# Nanobody design against heat shock protein HspQ

The target was heat shock protein HspQ from an Omnitrophica bacterium.

Target sequence: MNGKKVSNFKFEVGQIIFHKRYKYRGVIFDRDPACKADESWYQKNQTQPDRKQPWYHVLVHDAAHTTYVAESNLEPDDTGEPVRHPILPRIFKSFVNNRYYHQSMN

Starting nanobody, numbered sequentially along the chain: DVQLVESGGGLVQPGGSLRLSCAASESIAGIVLMAWYRQGPGEQRELVAVISKEGSTYYADSVKGRFTISRDNAKNMVYLLMSNLRPEDTAVYYCNRPGPGPWGQGTQVTVSS

Predicted starting complex, target first:
Amino acid sequence: MNGKKVSNFKFEVGQIIFHKRYKYRGVIFDRDPACKADESWYQKNQTQPDRKQPWYHVLVHDAAHTTYVAESNLEPDDTGEPVRHPILPRIFKSFVNNRYYHQSMN
Amino acid sequence: DVQLVESGGGLVQPGGSLRLSCAASESIAGIVLMAWYRQGPGEQRELVAVISKEGSTYYADSVKGRFTISRDNAKNMVYLLMSNLRPEDTAVYYCNRPGPGPWGQGTQVTVSS
């Protein structure tokens, strides 16, 4: 009976976000309740955010890569502009009210 | 942490085929994207193919038309069918979700006459 761990995400899949430090926009395509990257990657991370908070997988706007970002480094995007990424059409089917939506597989 | 074990690599002649397998220690059914990467000698790890949980695919230009990614969420498996193999496909192949890792040991594919 530990409900606090189940739904403690500030952001949703399909939400457009802004990285506060590196100043880029992107779309969240997946999320983890805690950092799942290995320690060697984490030690190279310049901001060293708490591993025990939510971490998000992001399709980076106007790029071909993705990033893996702690919740504390993100804020909502308020531009209203769509995101461009080559993988985005493979996972999201619609863009409505500044949010992307995809079909669930089960 | 999800552990991923790649297998199915080997020595094959140019023009040949191989099927790589990736077994995940946890369910992949909820994981939005799964991918294959490869790293040749002295090279950076590069993206080869991506598959969404709904089955949509994306391929690097260098392998488009020759490689096919698939996933079996019930068996917790991801596959890479490689056809018409070329010497430049020689690499260690890794399976993962897009992101920083952790990475498995990979499976070696060597295309040589």
């Amino acid at each position: 009976m530990n409900g606090k761990k189940v739904s403690n995400f500030k952001f949703e899949v399909g939400q457009i976000i802004f990285h506060k430090r590196y100043k880029y926009r992107g779309v969240i395509f997946d999320r983890d309740p805690a950092c799942k990257a290995d320690e060697s990657w984490y030690q190279k991370n310049q901001t060293q955010p708490d591993r025990k908070q939510p971490w998000y997988h992001v399709l980076v706007h106007d790029a071909a890569h993705t990033t893996y970002v702690a919740e504390s480094n993100l804020e909502p995007d308020d531009t209203g502009e769509p995101v461009r990424h080559p993988i985005l059409p493979r996972i999201f089917k619609s863009f409505v009210n500044n949010r992307y939506y995809h079909q669930s597989m089960n | 942490d999800v552990q991923l074990v790649e297998s199915g690599g080997g020595l094959v002649q140019p023009g040949g085929s191989l099927r790589l397998s990736c077994a995940a220690s946890e369910s992949i059914a909820g994981i939005v994207l799964m991918a294959w990467y490869r790293q040749g000698p002295g090279e950076q790890r590069e993206l080869v193919a991506v598959i969404s949980k709904e089955g949509s695919t994306y391929y690097a230009d260098s392998v488009k038309g020759r490689f096919t990614i698939s996933r079996d969420n019930a068996k917790n498996m991801v596959y890479l069918l490689m056809s018409n193999l070329r010497p430049e496909d020689t690499a260690v192949y890794y399976c993962n979700r897009p992101g920083p890792g952790p990475w498995g040991q990979g499976t070696q594919v060597t295309v040589s006459s």

All structures and outcomes were computed, by comparing modelled complexes, and none was measured.

## 1. Positions 99 and 101

Binding with p.Gly99Thr+p.Gly101Asn was predicted to worsen. These CDR3 glycines had grazed the target, Gly99 at Thr66 and Gly101 at Lys36 and Ala37. Thr99 only brushed the target's His57 and Tyr68, and Asn101 found no steady partner. The pair may have cost flexibility for little return, and the starting design remained the baseline.

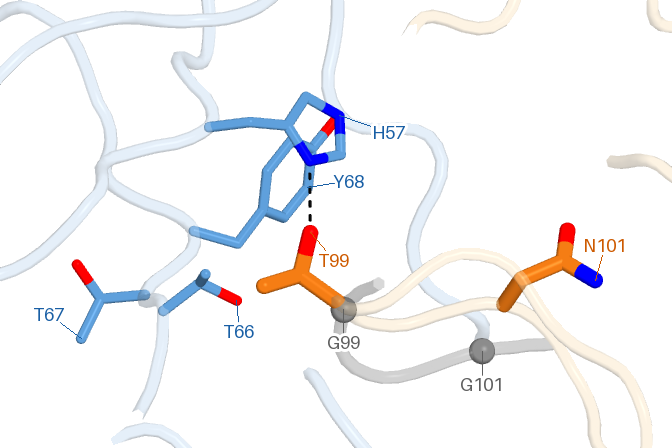
Substitutions p.Gly99Thr+p.Gly101Asn near target His57, Thr66 and Tyr68, with old side chains gray, new ones orange and target residues blue. Here and below, any dashes link polar atoms that lie close in one sampled model; some don't hold up in repeat predictions, and the text doesn't count them.

## 2. Positions 32 and 56

With p.Val32Tyr+p.Ser56Asp, the modelled nanobody bound more tightly. In CDR1, Tyr32 kept valine's contacts with target Asp30 and Ile91, gave up Phe29, and added packing and a hydrogen bond with His102. In CDR2, Ser56 had packed against target Arg90 and hydrogen-bonded to its backbone, whereas Asp56 formed a salt bridge with Lys93. This variant could not separate their contributions, and both entered the baseline.

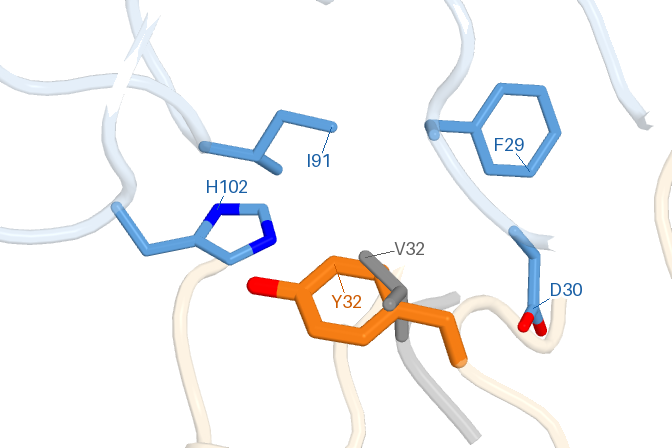
Substitution p.Val32Tyr beside target Phe29, Asp30, Ile91 and His102.

## 3. Position 32

The p.Tyr32Trp variant was predicted to underperform the baseline. Tryptophan still lay against target His102 but lost the hydrogen bond to it, along with the contacts to Asp30 and Ile91. The larger ring probably fitted poorly, and tyrosine stayed.

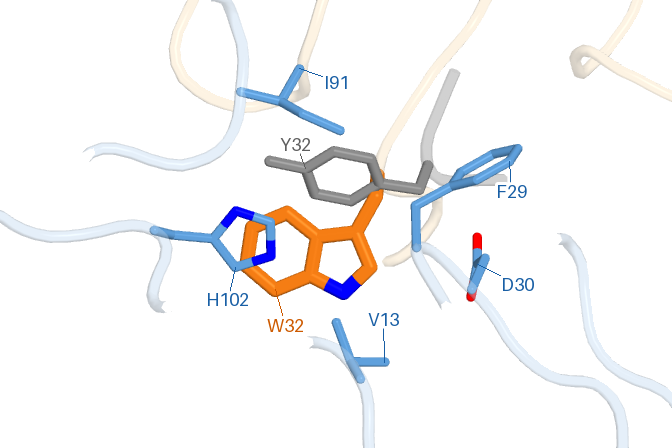
Substitution p.Tyr32Trp among target Phe29, Asp30, Ile91 and His102.

## 4. Position 33

Predicted binding with p.Leu33Glu worsened sharply. Leu33, in CDR1, had rested on the target's hydrophobic Phe29 and Ile91, and with glutamate the complex could not be placed reliably. Burying a charge against such a patch would be costly, which likely explained the result. Leucine was retained.

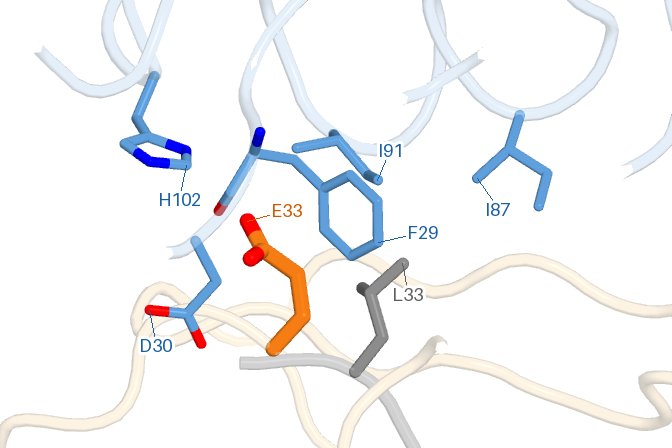
Substitution p.Leu33Glu near target Phe29, Ile87 and Ile91.

## 5. Position 56

Carrying p.Asp56Tyr, the nanobody was expected to bind more loosely. The salt bridge to target Lys93 gave way to simple packing, and the binder's Tyr32 lost its contact with target Ile91. A neutral ring apparently could not replace the charge pair, so Asp56 stayed.

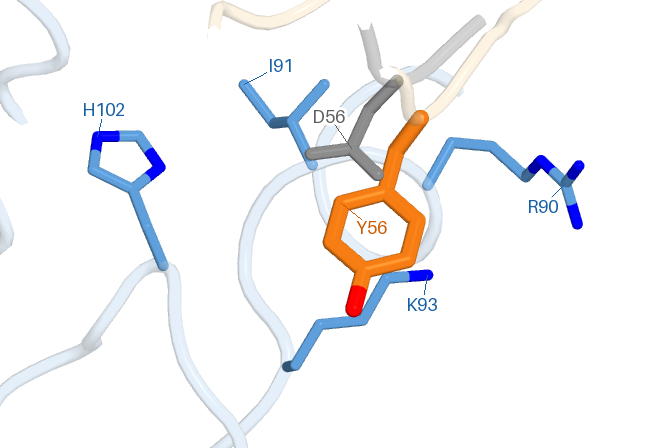
Substitution p.Asp56Tyr near target Arg90, Ile91 and Lys93.

## 6. Positions 30 and 52

The pair p.Gly30His+p.Ser52Ile fell far below the baseline in the prediction. The binder's Gly30 (CDR1) had only skimmed target Asp30, and its Ser52 (CDR2) target Ile91. The variant yielded no dependable binding arrangement. Either larger side chain might have crowded the interface, and neither was kept.

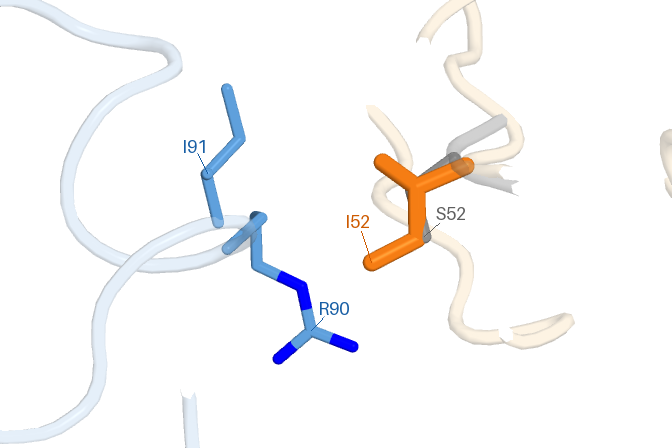
Substitution p.Ser52Ile beside target Arg90 and Ile91.

## 7. Position 56

Binding with p.Asp56Glu worsened in the model. Glutamate preserved the salt bridge to target Lys93 and packed against both Lys93 and Arg90. Elsewhere, the binder's Tyr32 lost its backbone hydrogen bond to target Asp30, and its Tyr58 left target Arg90. The extra methylene may have shifted neighbouring contacts, suggesting that length mattered as well as charge. Aspartate remained.

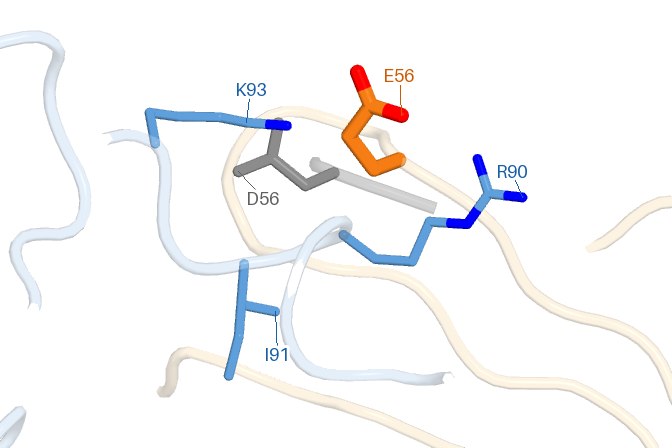
Substitution p.Asp56Glu near target Arg90, Ile91 and Lys93.

## 8. Positions 30 and 58

With p.Gly30Pro+p.Tyr58Asp, the nanobody was predicted to bind far more loosely, and its position on the target became uncertain. Tyr58, in CDR2, had covered target Pro86, Ile87 and Arg90, a surface that a small, charged aspartate would cover poorly. Proline could also have strained CDR1 where glycine had grazed target Asp30. The cause stayed unresolved, and the baseline stood.

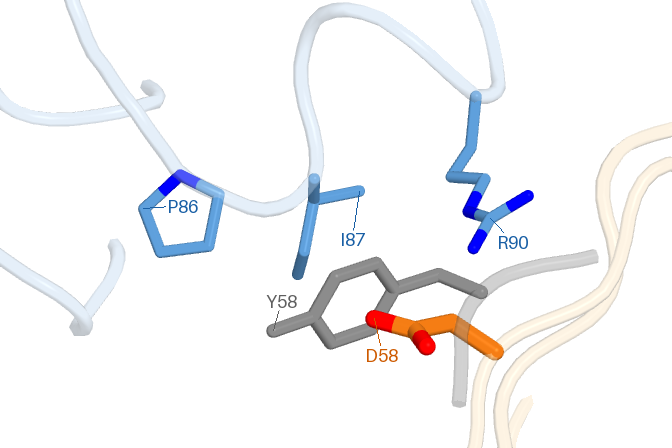
Substitution p.Tyr58Asp beside target Pro86, Ile87 and Arg90.

## 9. Position 99

The p.Gly99Met variant outperformed the baseline in the prediction. Where glycine had merely brushed target Thr66, methionine packed against Lys36, Ala37, His57 and Tyr68. Its long, flexible, nonpolar side chain seemed to fill space that the short threonine of variant 1 had hardly reached. Met99 joined the baseline.

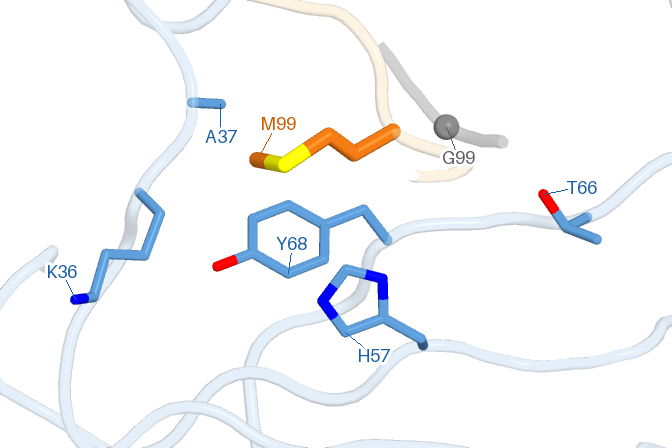
Substitution p.Gly99Met among target Lys36, Ala37, His57, Thr66 and Tyr68.

## 10. Position 32

Predicted binding with p.Tyr32Val held about level. Valine gave up target His102 and Ile91 but regained Phe29 and kept its packing and backbone hydrogen bond with Asp30. The binder's Tyr58 also lost touch with target Arg90. This reversion suggested that Asp56 had supplied much of the gain in variant 2, although Met99 was now present too. The baseline kept Tyr32.

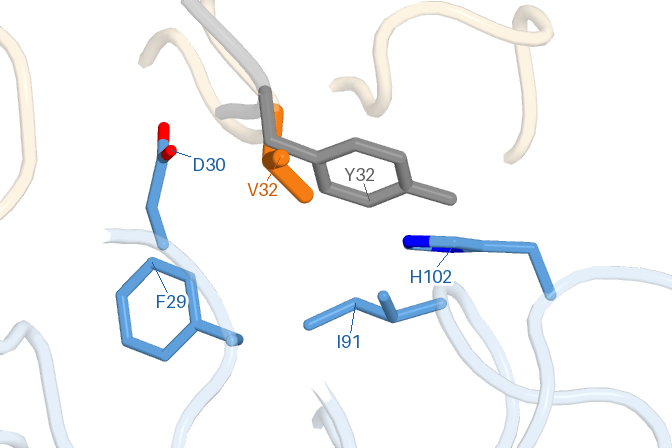
Substitution p.Tyr32Val near target Phe29, Asp30, Ile91 and His102.

## 11. Position 58

With p.Tyr58Arg, the modelled nanobody bound much more loosely. Arginine still packed against target Pro86, Ile87 and Arg90, and even added a hydrogen bond to the Pro86 backbone, so the contacts alone did not explain the drop. A positive charge near target Arg90, or the loss of a rigid ring, may have been responsible. Tyr58 was retained.

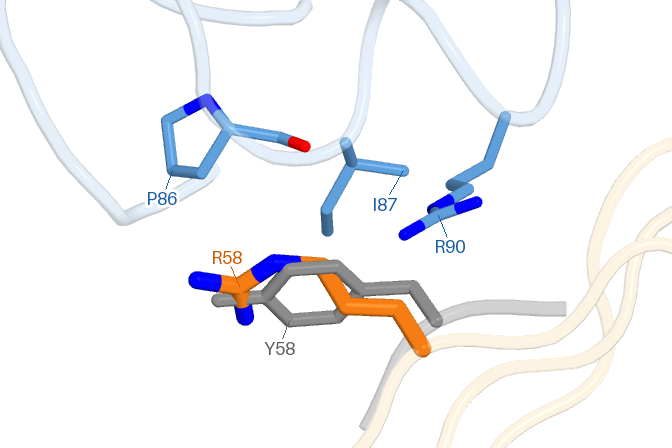
Substitution p.Tyr58Arg beside target Pro86, Ile87 and Arg90.

## 12. Position 97

Against the baseline, p.Arg97Met was predicted to underperform by a wide margin. Arg97, in CDR3, had formed salt bridges with target Asp30 and Asp32 and a hydrogen bond with His57. Methionine made no lasting contact, and the binder's Pro98 came off target Phe29. This acidic site evidently called for a positive charge, so arginine stayed.

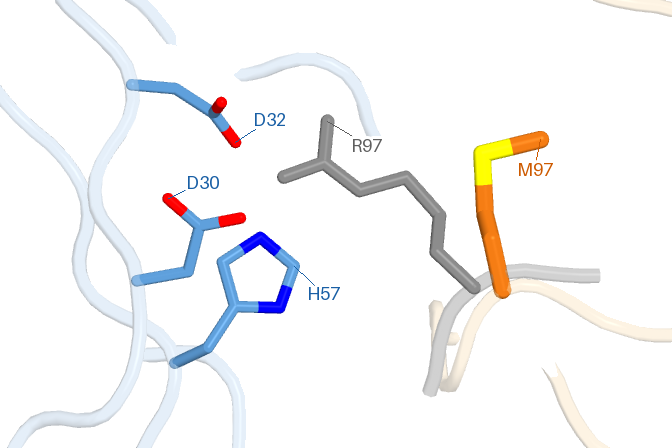
Substitution p.Arg97Met near target Asp30, Asp32 and His57.

## 13. Position 52

Binding with p.Ser52Thr was computed to worsen. Threonine packed against target Ile91, which serine had only skimmed, while the binder's Arg97 came close to the like-charged target Lys36. The added methyl group may have nudged the binder into a less favorable position, so more contact did not mean a better fit. Serine remained.

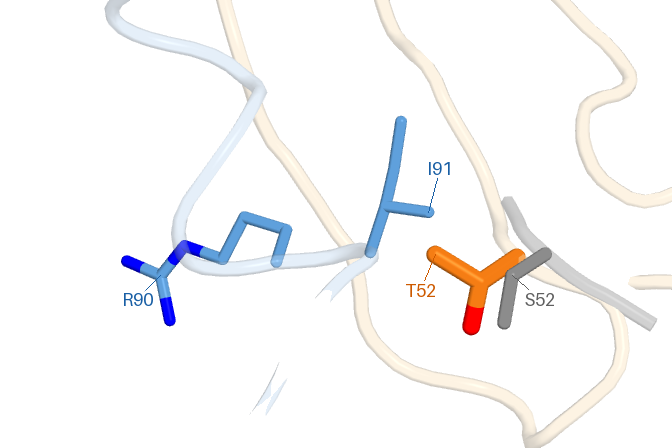
Substitution p.Ser52Thr beside target Arg90 and Ile91.

## 14. Position 102

Carrying p.Pro102Arg, the nanobody was expected to bind about as tightly as the baseline. This CDR3 proline had lightly touched target Lys36 and Asp38, and arginine only grazed Asp38, forming no salt bridge. The binder's Pro98 lost its contacts with target Phe29 and His57, and its Arg97 approached target Lys36, at no evident net cost. Proline was kept.

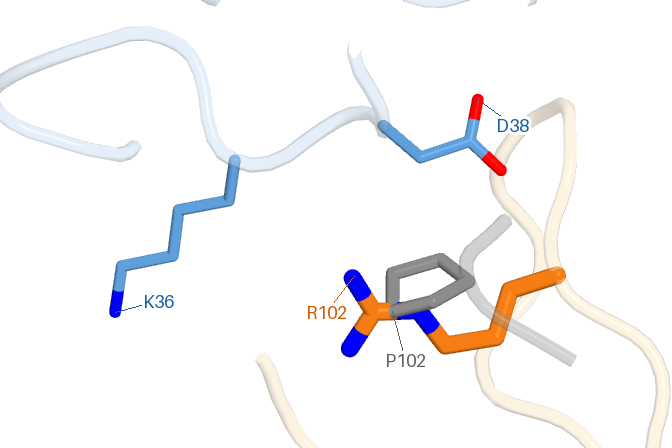
Substitution p.Pro102Arg near target Lys36 and Asp38.

## 15. Position 98

The p.Pro98Met variant was predicted to outperform the baseline. In CDR3, proline had packed against target Phe29 and made a backbone hydrogen bond to His57, whereas methionine only brushed Phe29, His57, Thr66 and Ile87. These contacts did not account for the gain, though removing proline's constraint may have let the loop settle. Met98 was carried forward.

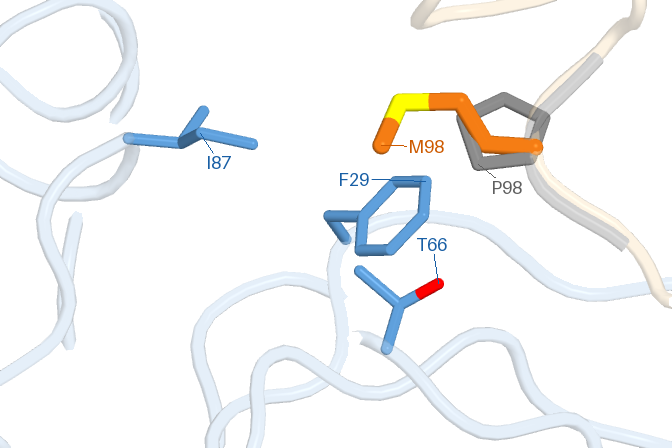
Substitution p.Pro98Met near target Phe29, Thr66 and Ile87.

## 16. Positions 101 and 102

Predicted binding with p.Gly101Tyr+p.Pro102Gln worsened. Both original residues had touched the target's Lys36 to Asp38 loop only lightly. Tyr101 now packed against target Trp41, and Gln102 against Ala37 and Asp38, with a hydrogen bond to the Asp38 backbone. The binder's Met98 also gained contacts with target Phe29 and Thr66. However, its Met99 left target His57, and its Pro100 left target Trp41 and Tyr68. The new contacts apparently displaced more useful ones, and the pair was dropped.

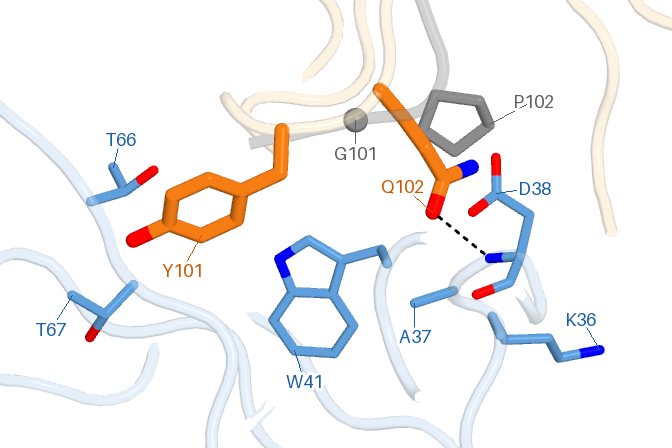
Substitutions p.Gly101Tyr+p.Pro102Gln, with the old binder laid onto the new pose, near target Lys36, Ala37, Asp38 and Trp41.

## The final design

Variant 15 was the best overall, carrying p.Val32Tyr+p.Ser56Asp+p.Pro98Met+p.Gly99Met. It was predicted to bind far better than the starting nanobody, with a confidently modelled interface.

Final sequence: DVQLVESGGGLVQPGGSLRLSCAASESIAGIYLMAWYRQGPGEQRELVAVISKEGDTYYADSVKGRFTISRDNAKNMVYLLMSNLRPEDTAVYYCNRMMPGPWGQGTQVTVSS

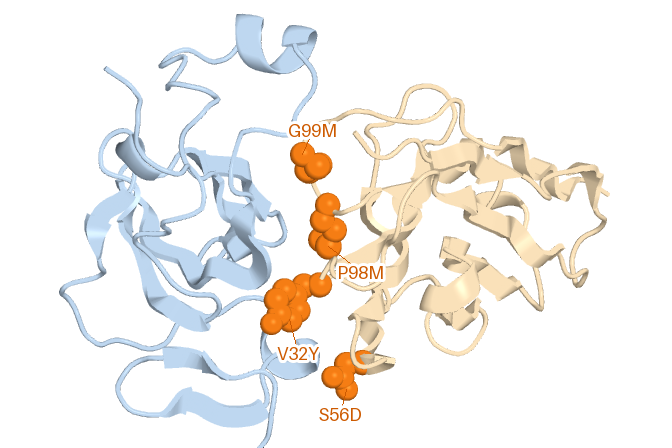
The whole final complex, with the target pale blue, the binder pale orange and the side chains that differ from the start as orange spheres.

## What the target wanted from a binder

The predictions favored complementary charges at two sites: binder Arg97 against target Asp30 and Asp32, and a short acid, binder Asp56, against target Lys93. Between them, they favored hydrophobic Leu33 on target Phe29 and Ile91, and aromatic Tyr58 across target Pro86, Ile87 and Arg90. The binder's Thr57, never varied, added a backbone hydrogen bond to target Arg90.

In CDR3, the models preferred a long nonpolar side chain, Met99, reaching target Lys36, Ala37, His57 and Tyr68, while Pro100 rested on target Trp41 and Tyr68. Methionine was also preferred at binder position 98, for unclear reasons. Position 32 accepted tyrosine or valine, both of which kept the backbone hydrogen bond to target Asp30.

The predictions argued against charge at binder positions 33 and 58, loss of charge at 97, longer side chains at 56, tryptophan at 32 and added bulk at 52. Replacements for Gly30 and Gly101 fared poorly too, but were only tested alongside other substitutions. New contacts were worth judging by what they displaced elsewhere.